Fitting an antibody to a cyanobacterial heavy-metal-associated domain

This site mixes positive and negative charges with small polar groups and a few hydrophobic side chains, spread over helices, strands and a loop. A binder must cover the nonpolar parts while finding partners for the polar groups it takes out of water. The target is a heavy-metal-associated domain-containing protein from Cyanophyceae, and the binder is an antibody Fv.

Target: MMNILQITVDGMSCRGCASKVEAIALDISGVIDCVVNFDKKHAVVRYNAETTTVERIQQTLQTAGYGVQLMVDA

Starting antibody: VH: EVQLQQSGVELVRAGSSVKMSCKASGYTFTNYNMNWVKQRPGQGLEWIGYNDLILDETTYNEKFKGKTTLTVDKSSNTAYMQLRSLTSEDSAVYFCARELRKGDRYSLDYWGQGTTLTVSS VL: DIQMTQIPSSLSASLGDRVSISCRASQDISNYLNWYQQKPDGTIKLLIYFASKLHSGVPSRFSGSGSGTDYSLTISNLEQEDIATYFCQQFRLTPLTFGGGTKLEIK

All structures here are computed, and whether a mutation strengthens or weakens binding is a prediction that no experiment has checked. Antibody residues are marked VH or VL and numbered sequentially along each chain; unmarked residues belong to the target. Each design is made from the template, the best sequence so far, and compared with it.

What does VH R101V + Y106H do in CDR-H3?

Result: The design ranks far worse. In the template, VH Arg101 forms a salt bridge with Glu22 and hydrogen-bonds to the Val36 backbone. VH Tyr106 lies against Arg15 and Gly16, with hydrogen bonds to the Arg15 backbone and Ser19. Valine cannot replace arginine's polar contacts, and histidine is shorter than tyrosine, but the variant has no reliable pose and the two effects cannot be separated.

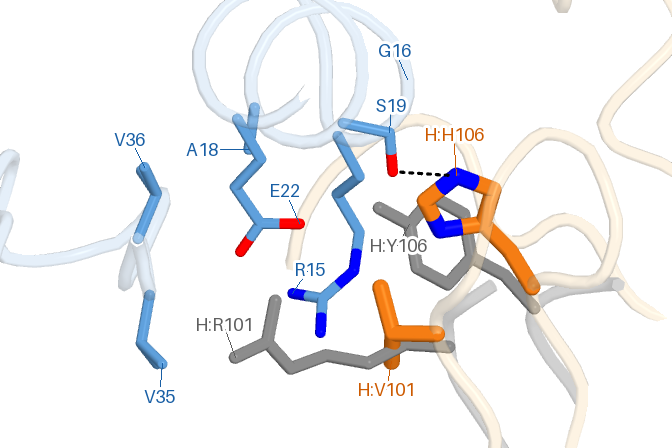
VH R101V + Y106H near Arg15, Ser19, Glu22 and Val36, with old side chains gray, new ones orange and target residues blue. These views use one predicted model apiece and draw its polar contacts as dashes; the text follows the consensus of the predictions, so the two can differ.

How does VH E57F + R101W fare?

Result: It is strongly disfavored. VH Glu57, in CDR-H2, normally rests against Lys40 and His42 and hydrogen-bonds to the latter. Both mutations put bulky aromatics in place of charged groups, which may crowd the site or strand polar partners. With no dependable model of the complex, neither can be singled out.

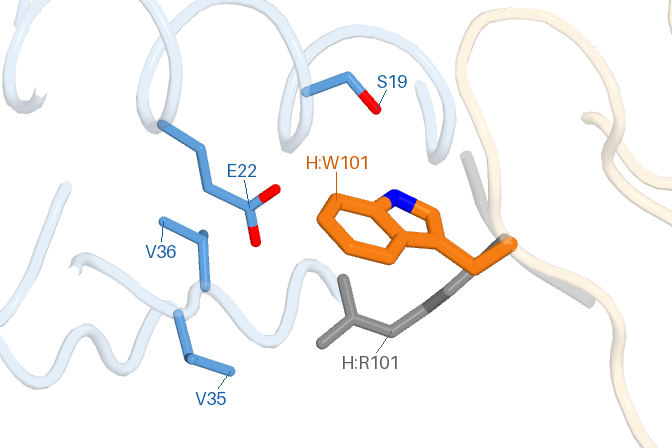
VH R101W, overlaid on the template's pose, near Ser19, Glu22, Val35 and Val36.

What follows from replacing two tyrosines, with VH Y50R + VL Y32L?

Result: The pair scores far below the template. VH Tyr50 in CDR-H2 hydrogen-bonds to Asn37 and Asp39, while VL Tyr32 in CDR-L1 covers Gly16. Arginine could in principle pair with Asp39, but it would also bring positive charge near Arg15. The variant cannot be placed with confidence, and either mutation could be responsible.

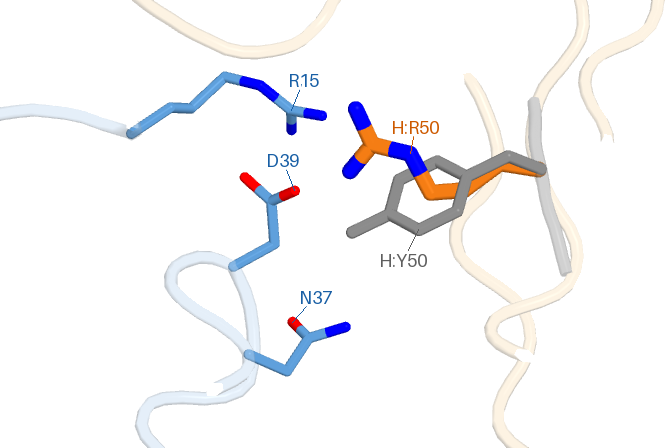
VH Y50R, overlaid on the template's pose, near Arg15, Asn37 and Asp39.

What is the effect of VH Y106K alone?

Result: It is predicted to be very harmful, and no convincing pose emerges. The ring that covers Arg15 and Gly16 gives way to a flexible, positively charged chain. Repulsion from Arg15 is a plausible cause.

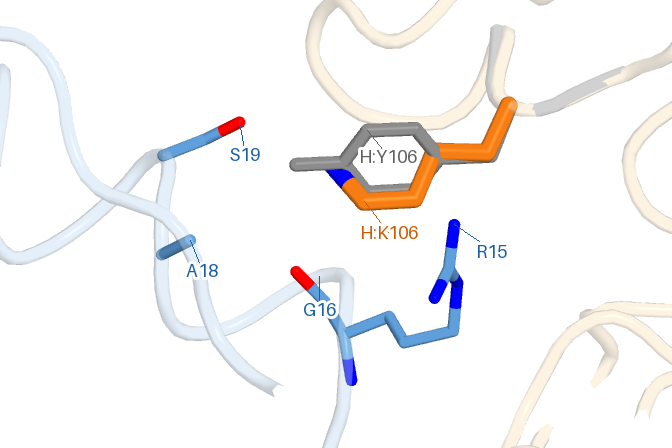
VH Y106K, overlaid on the template's pose, near Arg15, Gly16, Ala18 and Ser19.

How does CDR-H2 respond to VH T59R?

Result: This design ranks much worse. VH Thr59 sits against Asp39, so arginine might seem a natural partner, yet the complex is no longer modelled reliably. The long side chain may lack room, or may be repelled by neighboring Lys40.

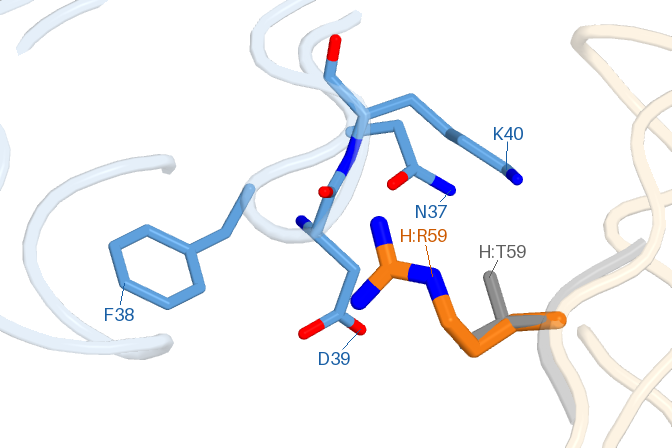
VH T59R, overlaid on the template's pose, near Asn37, Phe38, Asp39 and Lys40.

What happens with proline in CDR-H3, as VH Y106P?

Result: The mutation is predicted to be harmless, with no gain, so the template stays. Proline keeps only the Gly16 contact. VH Tyr50 now packs against Arg15 and hydrogen-bonds to it, and VL Tyr32 reaches Cys14, although VL Leu96 loses touch with Arg15. Neighbors apparently compensate, which suggests that lysine's trouble here goes beyond the missing tyrosine.

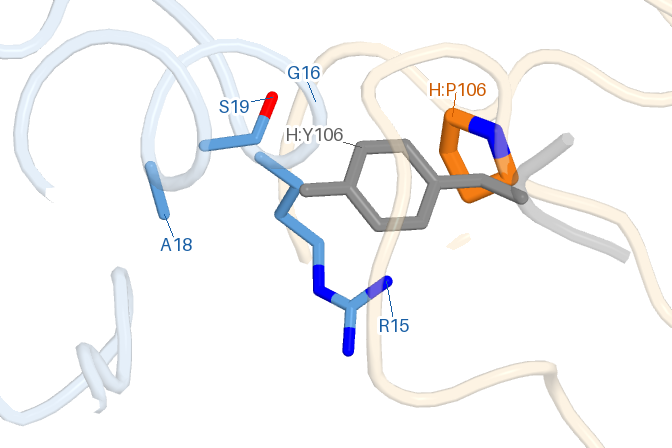
VH Y106P near Arg15, Gly16, Ala18 and Ser19.

What does VL R92F do in CDR-L3?

Result: It scores above the template and replaces it. Like arginine, phenylalanine leans on Cys14 and keeps a backbone-to-backbone hydrogen bond with Arg15. No contact is gained, and VH Tyr106 loses its hold on Arg15, so the contacts do not explain the improvement.

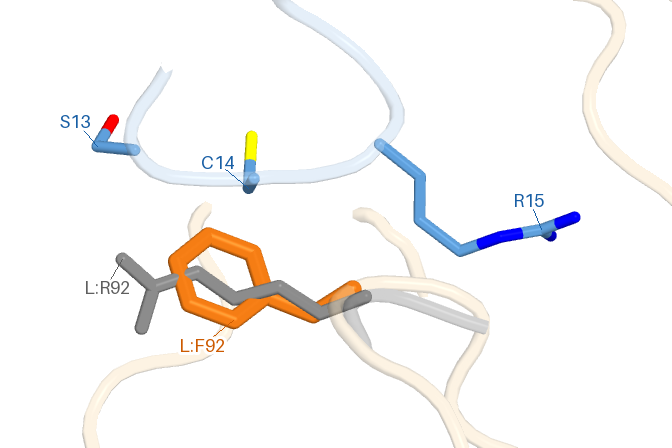
VL R92F near Ser13, Cys14 and Arg15.

How does the removal of one methyl group, in VL T94S, work out?

Result: The calculation favors it, and it is carried forward. Threonine at this CDR-L3 position packs against Arg15 and Asp39 but hydrogen-bonds only to Asp39. Serine hydrogen-bonds to both, perhaps because its hydroxyl turns more freely. CDR-H3 also adjusts: VH Lys102 pairs with Asp33, the VH Gly103 backbone bonds to Glu22, and VH Arg101 trades its Val36 bond for packing on Val35. VH Tyr106 releases Ser19.

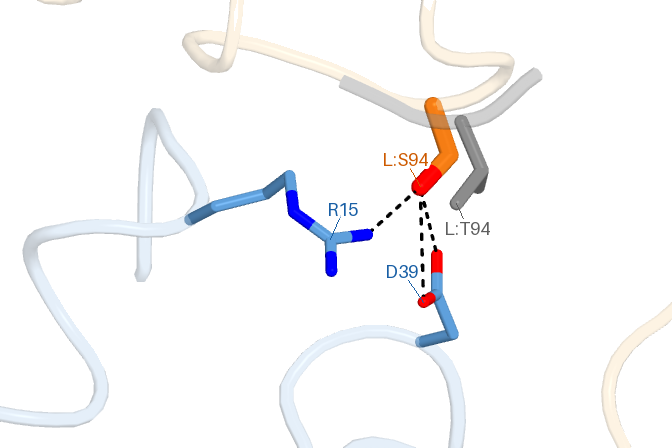
VL T94S near Arg15 and Asp39.

What comes of VH T59A + D104Q?

Result: The design ranks worse. Alanine only grazes Asp39 and Lys40, where threonine sits firmly on Asp39. In CDR-H3, the faint contact of VH Asp104 with Ser19 disappears. VH Leu55 and VH Arg101 leave Val35, and VH Glu99 loses its salt bridge to Arg15, though VH Tyr106 returns to that arginine. Looser packing may explain the drop, but neither mutation is tested alone.

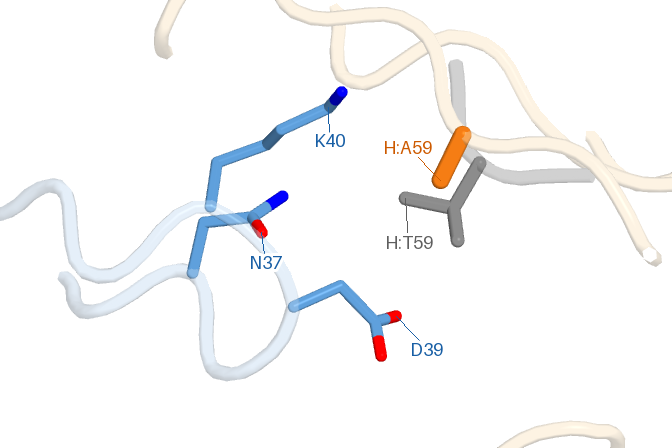
VH T59A near Asn37, Asp39 and Lys40.

How does CDR-L3 take VL F92K + L96G?

Result: The pair is predicted to be helpful and enters the template. Lysine preserves the Cys14 contact and the backbone bond to Arg15, while glycine gives up leucine's packing against Arg15. VH Tyr106 regains its packing and backbone bond there, and VH Arg101 returns from Val35 to Val36. The recent links to Asp33 and Glu22 lapse. Removing leucine may give Arg15 room to settle, but the credit belongs to the pair.

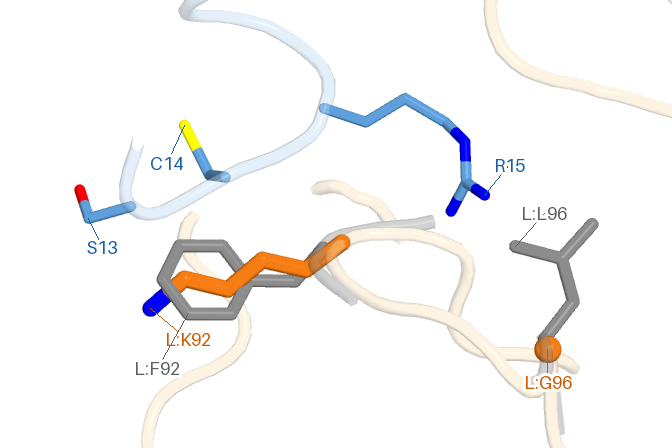
VL F92K + L96G near Ser13, Cys14 and Arg15.

What is the effect of VH I54V + E57L in CDR-H2?

Result: It scores about level with the template and is not kept. Valine still touches Val35. Leucine forfeits the hydrogen bond to His42 but lies against Asn37, Lys40 and His42, so added packing may offset the lost bond.

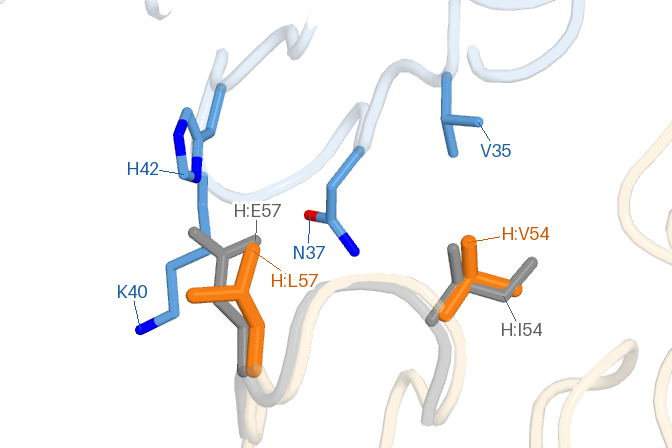
VH I54V + E57L near Val35, Asn37, Lys40 and His42.

What about the isomer swap VH I54L?

Result: The ranking is essentially unchanged, and isoleucine stays. Leucine covers Val35 just as isoleucine does. This strand residue seems to accept an aliphatic partner with little regard for its branching.

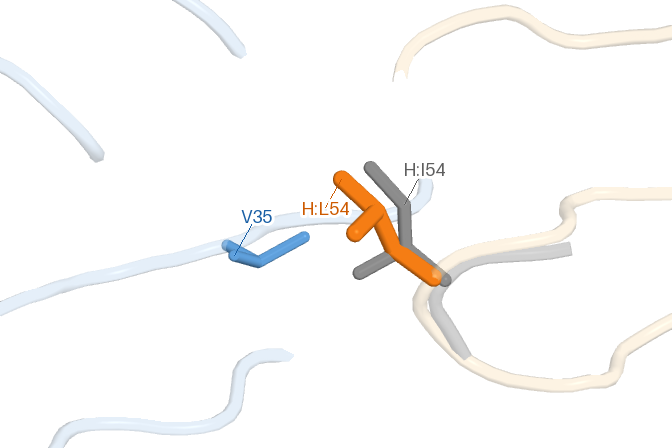
VH I54L beside Val35.

What does proline do at the next position, in VH L55P?

Result: It is heavily disfavored. VH Leu55 spreads across Val35, Val36, Asn37 and Val44, whereas proline merely brushes Gln6 and Val44. VH Ile54 also loses Val35, and VH Arg101 its bond to Val36. Proline probably both uncovers this largely hydrophobic strand patch and distorts the loop.

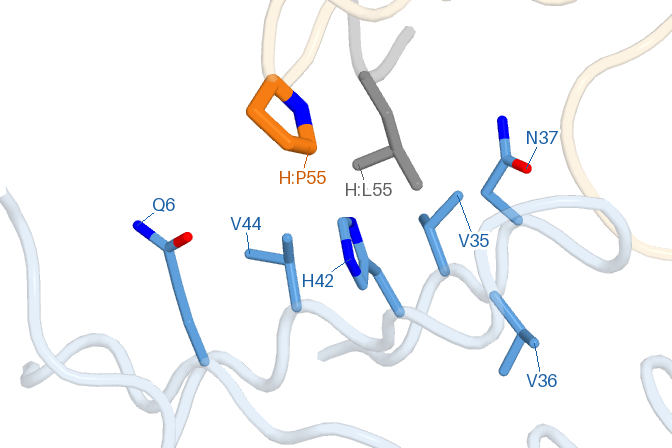
VH L55P near Gln6, Val35, Val36, Asn37, His42 and Val44.

How does a charge reversal in CDR-H3, VH R105E, turn out?

Result: It is predicted to be neutral and is not adopted. Neither side chain makes lasting contact with the target, which probably explains the indifference. VH Arg101 picks up a salt bridge with Glu22, without evident benefit.

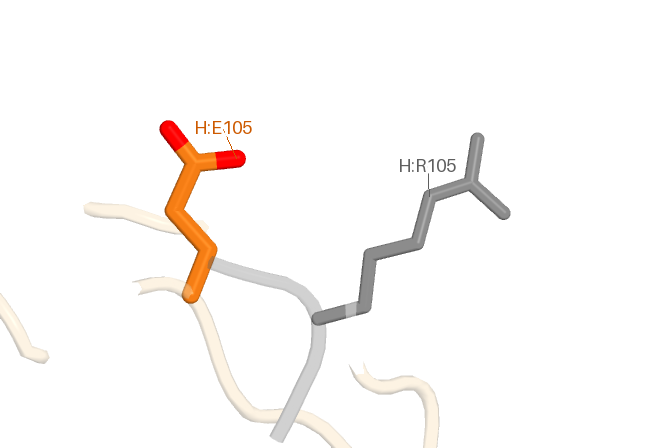
VH R105E, with no target residue close enough to draw.

What does a larger side chain, VH L108F, do in the same loop?

Result: The design ranks about the same, leaving the template in place. Both leucine and phenylalanine stay clear of the target, so the extra hydrophobic surface has no partner there.

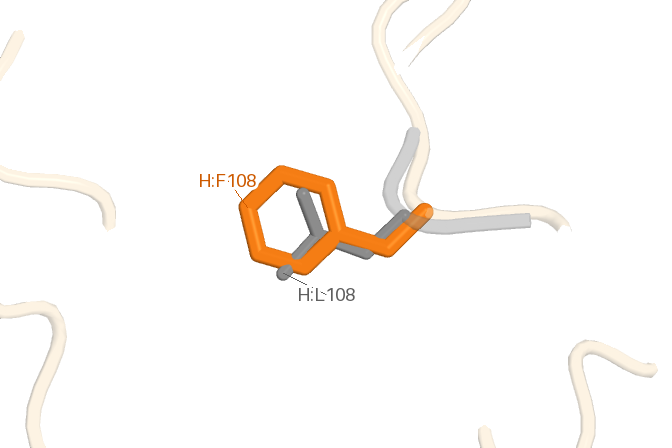
VH L108F, with no target residue within drawing range.

How does VH D52Q fare in CDR-H2?

Result: It scores far below the template. Aspartate hydrogen-bonds to Asn37, while the longer, neutral glutamine bonds to the Val36 backbone instead. VH Glu57 takes up contact with Asn37 and VH Arg101 pairs with Glu22, yet these additions do not rescue the design. The short carboxylate probably provides a geometry or charge that glutamine cannot.

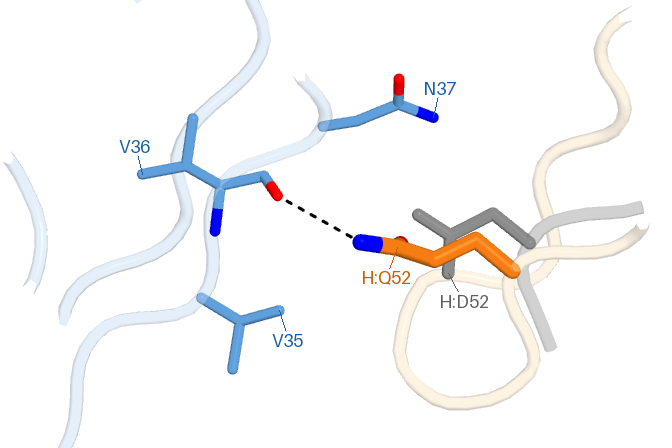
VH D52Q near Val35, Val36 and Asn37.

What does VH E57L do by itself?

Result: It is predicted to be harmless but no improvement, and is not retained. Leucine again exchanges the His42 hydrogen bond for broader packing across Asn37, Lys40 and His42, and VH Arg101 gains the Glu22 salt bridge. A negative charge appears dispensable here, even beside Lys40.

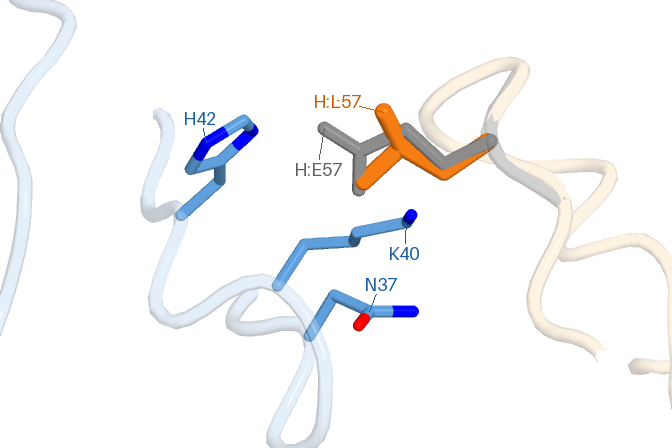
VH E57L near Asn37, Lys40 and His42.

The best design overall is the one produced by VL F92K + L96G. It differs from the start by VL R92K + T94S + L96G, all in CDR-L3, ranks far better, and has a confidently predicted interface.

Final antibody: VH: EVQLQQSGVELVRAGSSVKMSCKASGYTFTNYNMNWVKQRPGQGLEWIGYNDLILDETTYNEKFKGKTTLTVDKSSNTAYMQLRSLTSEDSAVYFCARELRKGDRYSLDYWGQGTTLTVSS VL: DIQMTQIPSSLSASLGDRVSISCRASQDISNYLNWYQQKPDGTIKLLIYFASKLHSGVPSRFSGSGSGTDYSLTISNLEQEDIATYFCQQFKLSPGTFGGGTKLEIK

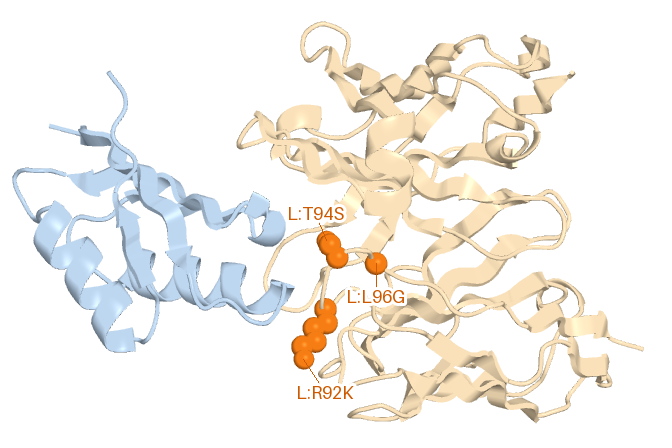
The final complex, with the target pale blue, the antibody pale orange and the side chains that differ from the start as orange spheres.

The predictions favor a binder that surrounds Arg15 and its neighbors while covering the strand surface around Asn37. On the first side, VL Phe91 and VL Lys92 make backbone hydrogen bonds to Arg15, VL Tyr32 covers Cys14 and Gly16, and VL Leu93 meets Phe38. VL position 94 does best with serine, whose small hydroxyl side chain links Arg15 and Asp39. VL position 92 keeps its contacts with varied side chains, and lysine there is favored together with glycine at VL position 96. VH position 106 accepts tyrosine or proline against Gly16, but not lysine.

On the other side, the calculations favor a hydrophobic leucine at VH position 55, a short aspartate at VH position 52 and a compact threonine at VH position 59. VH Tyr50 and VH Arg101 supply hydrogen bonds and are prudent to keep, although each is replaced only alongside another mutation. VH position 54 tolerates different aliphatic residues, VH position 57 takes glutamate or leucine, and the changes tried at VH positions 105 and 108 matter little. The predictions advise against proline at VH position 55, glutamine at VH position 52, and long cationic side chains at VH positions 59 and 106, even where a nearby carboxylate seems to invite one.